Designing a minibinder against phosphoribosyl-AMP cyclohydrolase

The target is a bacterial phosphoribosyl-AMP cyclohydrolase, or possibly one domain of it.

Target sequence: MTHDEIDLERLVKFNSDGLVPAIVQDSTNNEVLMMAWMNLESLRLTLSSGRTWFYSRSRQELWAKGDTSGAIQEVMSLLYDCDGDTLLIKVIQRGSGACHTGNYSCFYRDLIADSKMAS

Starting binder sequence: MIREALEALADEFDRYHDEYDALEADPNYSPAELRALERRGRRLRRRARALFRAMFDREASSSQ

Predicted complex (target, then binder):
Amino acid sequence: MTHDEIDLERLVKFNSDGLVPAIVQDSTNNEVLMMAWMNLESLRLTLSSGRTWFYSRSRQELWAKGDTSGAIQEVMSLLYDCDGDTLLIKVIQRGSGACHTGNYSCFYRDLIADSKMAS
Amino acid sequence: MIREALEALADEFDRYHDEYDALEADPNYSPAELRALERRGRRLRRRARALFRAMFDREASSSQ
Repeated sequence: MTHDEIDLERLVKFNSDGLVPAIVQDSTNNEVLMMAWMNLESLRLTLSSGRTWFYSRSRQELWAKGDTSGAIQEVMSLLYDCDGDTLLIKVIQRGSGACHTGNYSCFYRDLIADSKMAS
Repeated sequence: MIREALEALADEFDRYHDEYDALEADPNYSPAELRALERRGRRLRRRARALFRAMFDREASSSQ
């Protein structure tokens, strides 16, 4: 068990189903983009990968925003409220969110973004 | 309570995500169904913004 798992469970108050609601905002204009559930695993994946991961209650599985649509949400900050029972994730959306039917099958790769990650 | 409202809204978003995925997988979806889902998505985001403002106002009021 890693240090991060222990600290997260002490900081974030998951409900009786092991879930916490997350609000996702555009970091550039603070528009609310969506809400979703997160569990401990999706929170760990979000932190380690730098992109949002959620938990689907209806499917009982993890999912990463943008794997299907290409609208990846790159995490700029992850905050929790003072009660620890709600997460706020500020992101930058890549690929315009809609993918524009992209040549890359909604797996759009921005040349500028790839150069930034390489630098 | 704001916590209960947040959890209820997260459940509505959970259903919305699932319905959207189902529509995308349906080769015979109707444009009316897509428009209804898009309207629901806009309503859900407005409600999330309102709840976020309520949370923010509670913190700013310093009533603890």

Nothing here is measured in a lab: the structures are computed, and each effect is judged from a model's prediction of the interface.

The first variant combines p.Asp11Gln, p.Asp14Glu and p.Arg45Ser, and scores far below the starting design, our baseline. In the baseline's first helix, Asp11 hydrogen-bonds to target Trp37 and forms a salt bridge with target Arg57, while Asp14 hydrogen-bonds to the target's Arg57–Ser58 loop. Binder Arg45, in the second helix, rests against target Leu33. The variant cannot be placed reliably, but losing a charge at 11 and lengthening the side chain at 14 could both disturb this polar network.

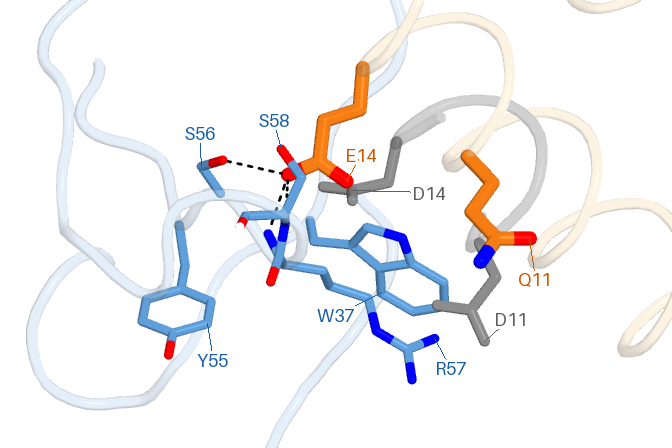
Swaps p.Asp14Glu and p.Asp11Gln near target Trp37, Arg57 and Ser58, with old side chains gray, new ones orange and target residues blue. Throughout, dashed lines are the polar contacts of just the one model drawn; the description keeps to bonds found in a majority of the models.

Together, p.Leu9Ile, p.His17Trp and p.Arg45Phe are predicted to impair binding severely. Binder Ile9 still meets target Met35. Binder Trp17 keeps the histidine's contacts with target Met34, Trp63 and the Met35 backbone, and also reaches Lys65, while binder Phe45 moves from target Leu33 to Val32. The whole binder shifts, bringing its Arg3 near the like charge of target Lys13. The larger rings may fit only at the expense of the original arrangement.

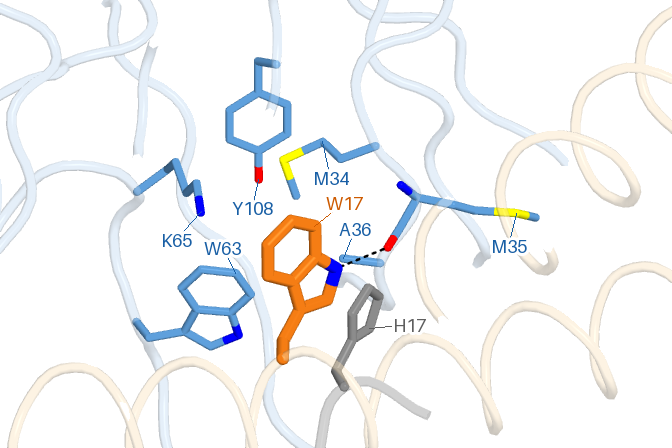
Swap p.His17Trp beside target Met34, Met35, Trp63 and Lys65.

Pairing p.Phe13Leu with p.Glu24Tyr is expected to reduce affinity greatly. In the baseline, Phe13 lies against target Met34 and Met35, on a strand, whereas Glu24 has no lasting partner. No dependable complex emerges. Leucine may cover the methionines less well than a ring, though the pair cannot separate the two effects.

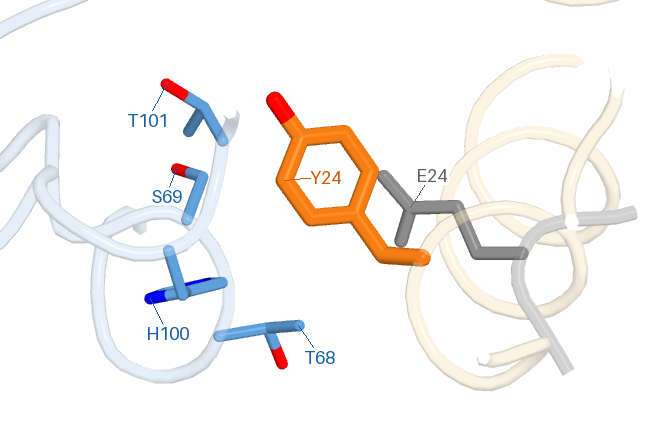
Swap p.Glu24Tyr near target Thr68 and Ser69.

With p.Arg3Glu, p.Leu6Phe and p.Phe13Ala, the design scores well below the baseline. The salt bridge from binder Arg3 to target Asp85 gives way to a glutamate near target Asp83 and Asp85, where repulsion is likely. Binder Phe6 adds target Ile23 and Met35 to the leucine's Pro21 and Thr86, but binder Ala13 loses target Met34. The hydrogen bond from binder Glu7 to target Asn15 also disappears.

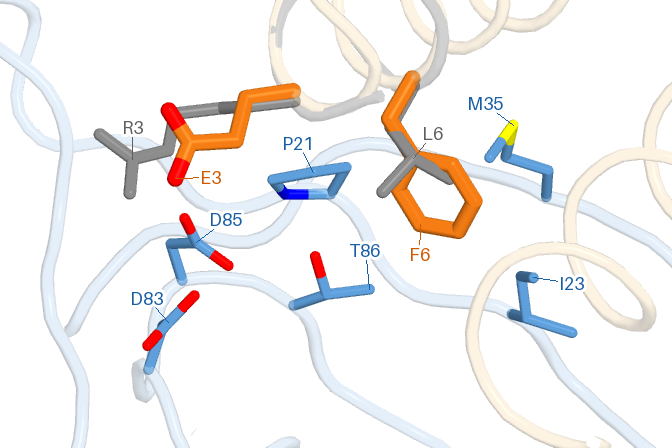
Swaps p.Leu6Phe and p.Arg3Glu among target Pro21, Ile23, Met35, Asp83 and Asp85.

The swaps p.Arg3Asn, p.Glu7Ala and p.Asp14Thr are expected to hurt badly. They remove the groups that engage target Asp85, Asn15 and the Arg57–Ser58 loop, respectively, and the binder's position becomes uncertain. Threonine can form hydrogen bonds, but probably cannot stand in for a carboxylate against a loop backbone.

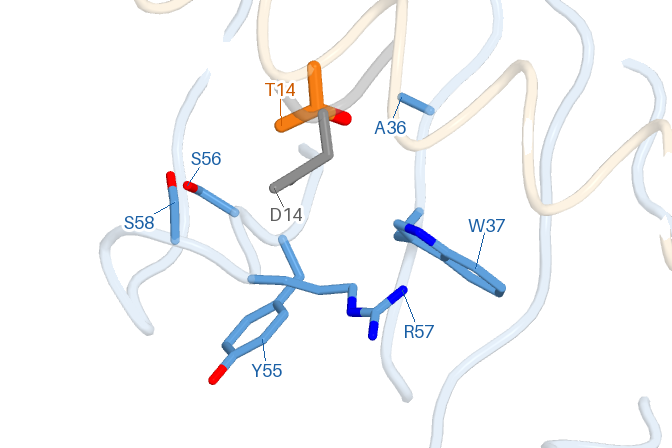
Swap p.Asp14Thr beside target Trp37, Arg57 and Ser58.

A variant carrying p.Leu9Phe and p.Asp11Glu is predicted to impair binding sharply. Both swaps look conservative, yet the model finds no trustworthy placement. A ring at binder position 9 might crowd target Met35, and a longer acid at 11 might sit poorly between target Trp37 and Arg57.

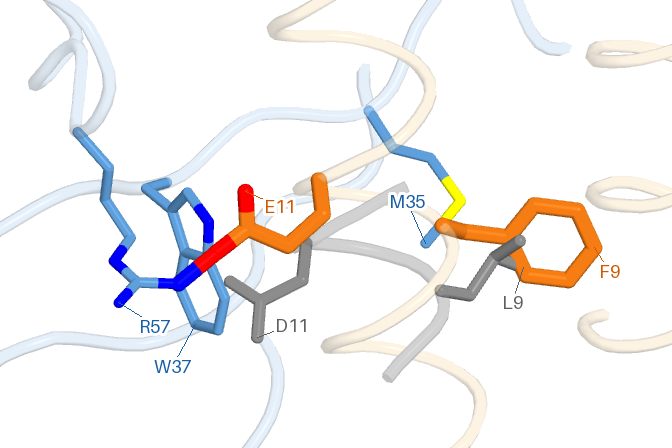
Swaps p.Asp11Glu and p.Leu9Phe near target Met35, Trp37 and Arg57.

Combining p.Asp11Glu, p.Ala48Tyr and p.Met55Tyr gives a design that scores far below the baseline. In the original second helix, Ala48 touches target Met35, and Met55 touches target Asp81 and Thr86. The new complex is too uncertain to read. The tyrosines may lack room, but the glutamate, shared with the previous variant, is also a suspect.

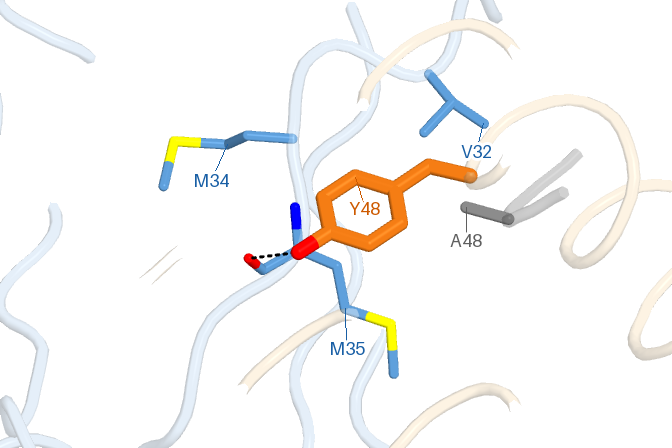
Swap p.Ala48Tyr near target Val32, Met34 and Met35.

Next come p.Asp11Ala and p.Asp14Asn, which are expected to reduce affinity heavily. Both binder charges beside target Arg57 are gone, and no convincing binding arrangement remains. Asparagine nearly matches aspartate in shape, so the result suggests that charge matters here, although the alanine alone could account for it.

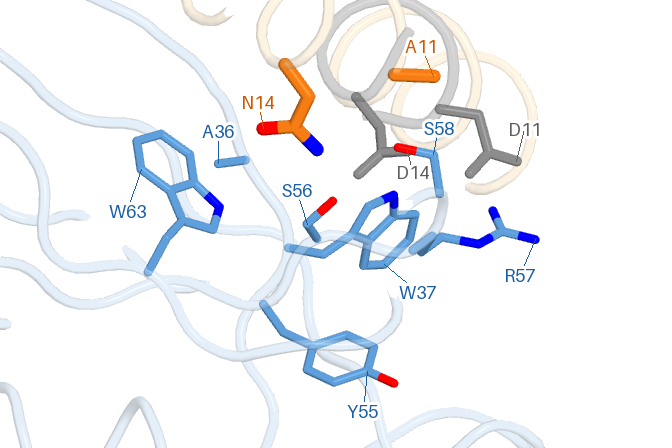
Swaps p.Asp14Asn and p.Asp11Ala beside target Trp37, Arg57 and Ser58.

The set p.Phe13Leu, p.Arg45Glu and p.Glu59Gln is expected to hurt greatly. These binder positions originally meet the target's methionine pair, Leu33 and Cys82, respectively. The variant does not dock reliably. Leucine at 13 now appears in two poor variants with different companions, which strengthens the suspicion against it.

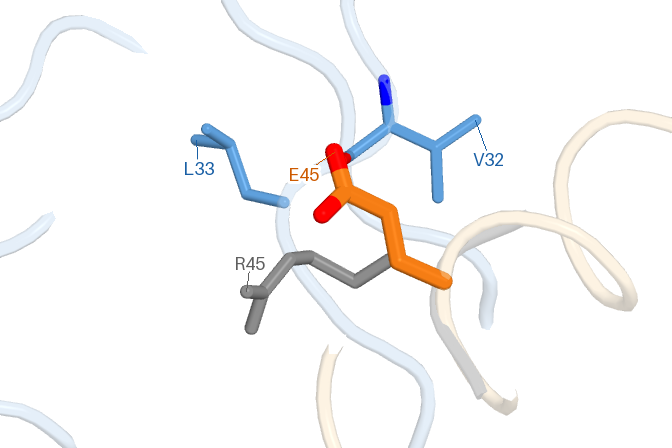
Swap p.Arg45Glu near target Val32 and Leu33, with the variant laid onto the earlier design's pose.

Introducing p.Glu7Val and p.His17Val is predicted to impair binding substantially. Binder Val7 still touches target Trp37 but cannot hydrogen-bond to Asn15. Binder Val17 keeps target Trp63 while losing Met34 and the bond to the Met35 backbone. Greasy contact apparently does not replace these hydrogen bonds, and valine also favors helices less.

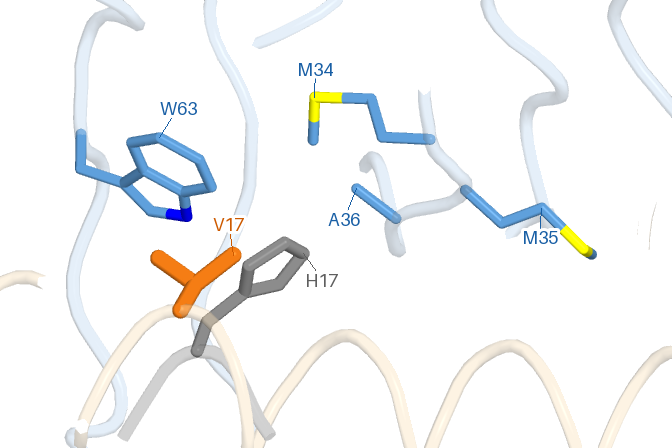
Swap p.His17Val beside target Met34, Met35 and Trp63.

With p.Phe13Tyr, p.Asp18Ala and p.Phe52Trp, predicted binding is about unchanged, and the baseline stays. Binder Tyr13 preserves the contacts with target Met34 and Met35. Binder Ala18 still touches target Arg59 without the aspartate's salt bridge, and binder Trp52 adds target Val32 to Ile23, Gln25 and Leu88. Elsewhere, binder Arg49 gains a salt bridge to target Glu31. Either these swaps are each tolerated, or their gains and losses cancel.

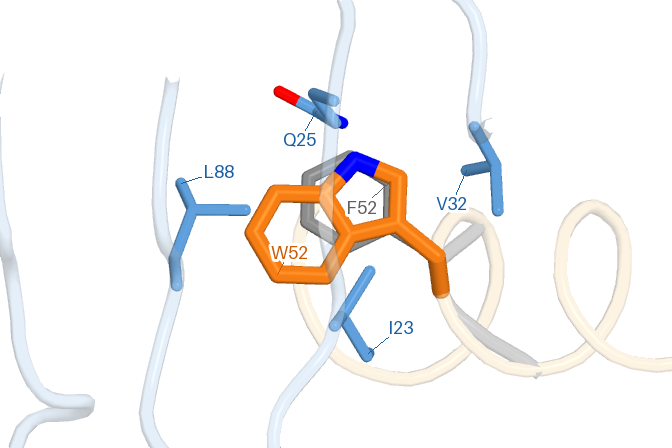
Swap p.Phe52Trp among target Ile23, Gln25, Val32 and Leu88, with the old binder laid onto the new pose.

The combination of p.Glu7Asp, p.Phe13Val and p.Arg49Lys scores far below the baseline. Binder Arg49 only grazes target Val32, so the other swaps are likelier causes. Aspartate may fall short of target Asn15, and valine offers the methionines little surface. Without a credible complex, neither idea can be checked.

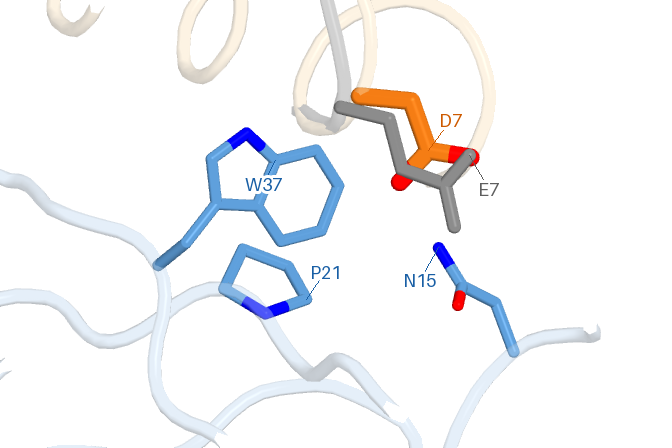
Swap p.Glu7Asp near target Asn15, Pro21 and Trp37.

Making p.Glu7Lys, p.Ala10Pro and p.Asp21Ser is expected to reduce affinity. Binder Lys7 loses the bond to target Asn15 and hardly reaches Trp37, and binder Ser21 gives up a salt bridge to target Arg59. Binder Pro10 adds target Met35 and Ala36 to the alanine's Trp37 contact, but proline tends to distort a helix. That might explain why binder Asp11 and Asp14 no longer lie snugly against target Trp37.

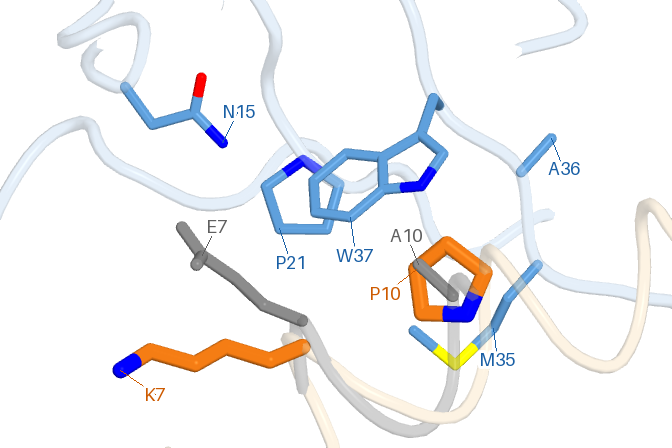
Swaps p.Ala10Pro and p.Glu7Lys near target Asn15, Met35, Ala36 and Trp37.

The pair p.Arg3Ala and p.Phe13Val is predicted to impair binding drastically. It removes both the salt bridge to target Asp85 and the ring over target Met34 and Met35, and the binder finds no settled position. Every variant with a nonaromatic residue at binder position 13 has fared poorly, though always with other swaps present.

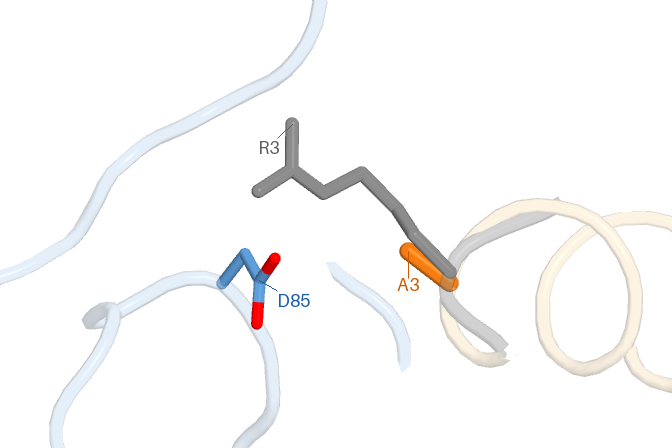
Swap p.Arg3Ala near target Asp85, with the variant laid onto the earlier design's pose.

Together, p.Phe13Trp, p.Ala25Arg and p.Glu59Asp are expected to enhance affinity, and this variant becomes the baseline. Binder Trp13 meets the same target Met34 and Met35, plausibly covering them more fully with its broader ring. Binder position 25 has no stable target contact before or after, and binder Asp59 only brushes target Cys82, which the glutamate lay against. Tryptophan is the appealing explanation, but the contacts do not establish it.

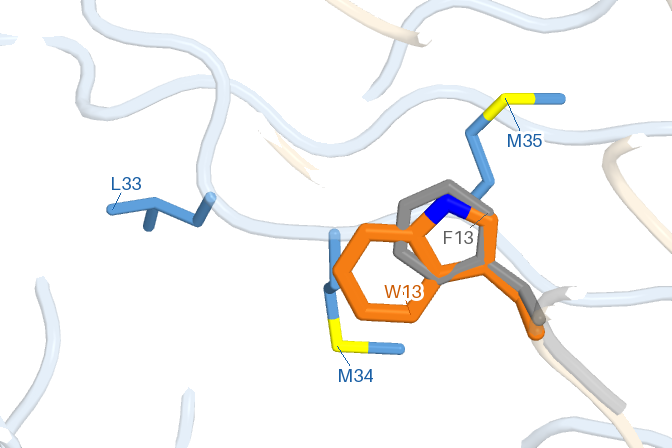
Swap p.Phe13Trp beside target Leu33, Met34 and Met35.

On this new baseline, p.Ala10Lys, p.Asp11Ala and p.Arg25Met are expected to hurt severely. A long, charged side chain replaces the small binder alanine against target Trp37, and the aspartate that bridges target Trp37 and Arg57 is removed. Either could explain why no reliable complex forms; binder Arg25 has no regular partner to lose.

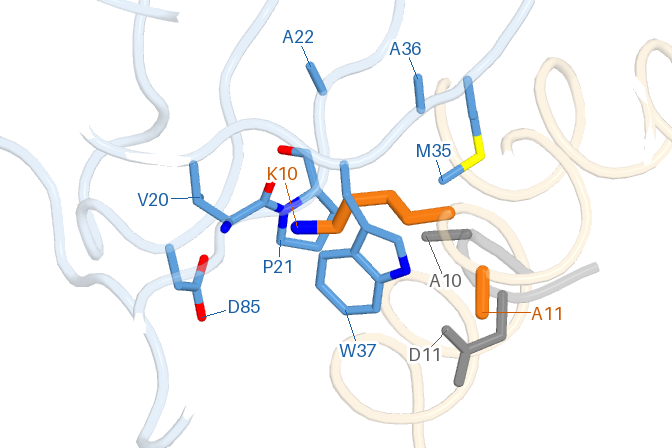
Swaps p.Ala10Lys and p.Asp11Ala near target Pro21, Met35 and Trp37, with the variant laid onto the earlier design's pose.

The variant with p.Glu24Tyr and p.Phe52Leu scores above the baseline and replaces it. Binder Glu24 by now touches target Thr68, and tyrosine extends that contact to Ser69. Binder Leu52 keeps the hydrophobic target Ile23 and Leu88 but releases the polar Gln25. Either swap could supply the gain, which comes despite binder Asp59 approaching the like charge of target Asp83. Tyr24 also appeared in the poor variant with p.Phe13Leu, suggesting that the leucine was the problem there.

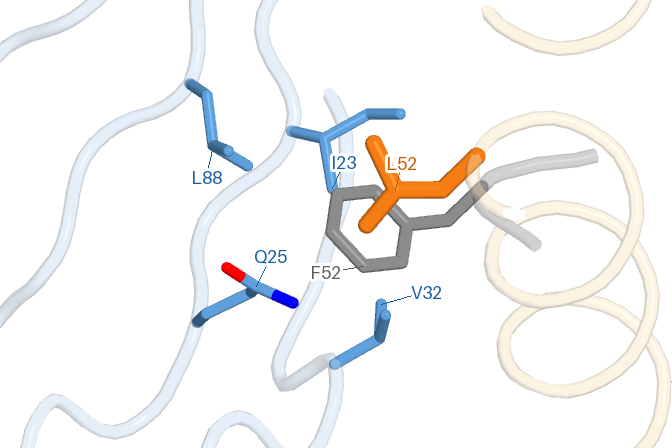
Swap p.Phe52Leu among target Ile23, Gln25, Val32 and Leu88.

Adding p.Ala10Ile and p.Trp13Tyr is expected to reduce affinity greatly. Binder Tyr13 retains both target methionines, and binder Ile10 spreads from target Trp37 to Pro21, Met35 and Ala36. However, binder Glu7 loses its bond to target Asn15, and binder Asp14 loses its bond to the target Arg57 backbone. Since tyrosine seemed tolerable earlier, isoleucine may be wedging the helix away, though giving up tryptophan could contribute.

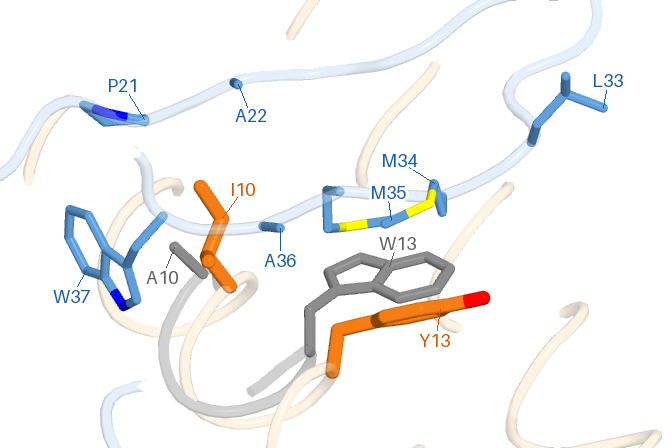
Swaps p.Ala10Ile and p.Trp13Tyr near target Pro21, Met34, Met35 and Trp37.

A design with p.His17Asn, p.Asp18Val and p.Arg58Lys scores level with the baseline and is not carried forward. Binder Asn17 loses target Met34 but keeps Trp63 and, unlike the earlier valine, the hydrogen bond to the Met35 backbone. Binder Val18 trades polar bonds to target Ser58 and Arg59 for simple contact with Arg59, and binder Lys58 drops the arginine's salt bridge to target Asp83. Those salt bridges appear dispensable, perhaps helped by a new bond from binder Asp14 to target Ser56.

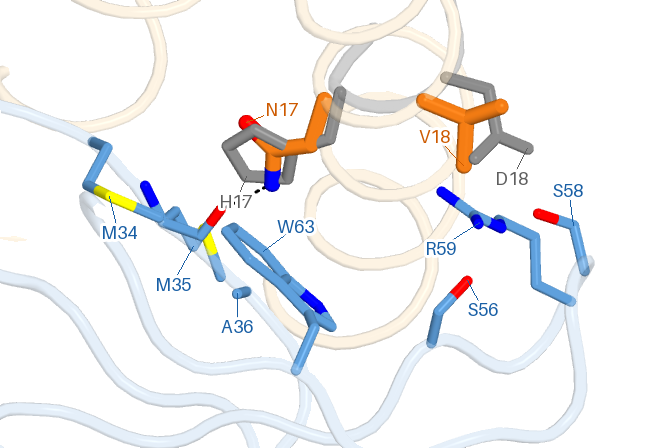
Swaps p.His17Asn and p.Asp18Val near target Met35, Ser58, Arg59 and Trp63.

The best design overall carries p.Phe13Trp, p.Glu24Tyr, p.Ala25Arg, p.Phe52Leu and p.Glu59Asp. It scores above the start, and its interface is predicted with confidence.

Final binder sequence: MIREALEALADEWDRYHDEYDALYRDPNYSPAELRALERRGRRLRRRARALLRAMFDRDASSSQ

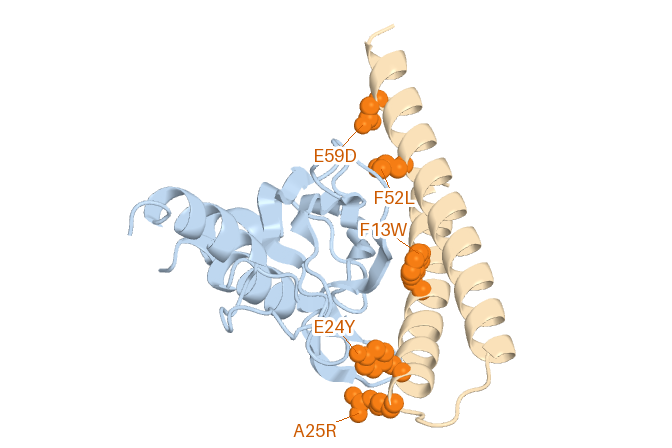
The whole final complex, with the target pale blue, the binder pale orange and side chains that differ from the start as orange spheres.

Because swaps always come in groups, the preferences at single positions are inferences. The predictions favor a first helix that lays an aromatic ring at binder position 13, with tryptophan in the best design, over target Met34 and Met35. Around it they favor keeping binder Leu6 and Leu9 for hydrophobic contact, and a small Ala10 against target Trp37.

The polar contacts that appear to hold this helix are binder Arg3 with target Asp85, binder Glu7 with target Asn15, and binder Asp11 and Asp14 with target Trp37 and the Arg57–Ser58 loop. Binder position 17 seems to need a modestly sized hydrogen-bonding residue, histidine or asparagine, for the target Met35 backbone. There is more freedom at binder position 18, and at 52, where hydrophobic residues of several sizes can meet target Ile23 and Leu88. Leucine there, together with binder Tyr24 against target Thr68 and Ser69, is the favored combination.

The predictions argue against bulk or proline at binder position 10, nonaromatic residues at 13, an acid facing target Asp85, and even conservative changes to binder Glu7, Asp11 or Asp14. Above all, they disfavor gaining hydrophobic contact at the cost of the hydrogen bonds that position the first helix.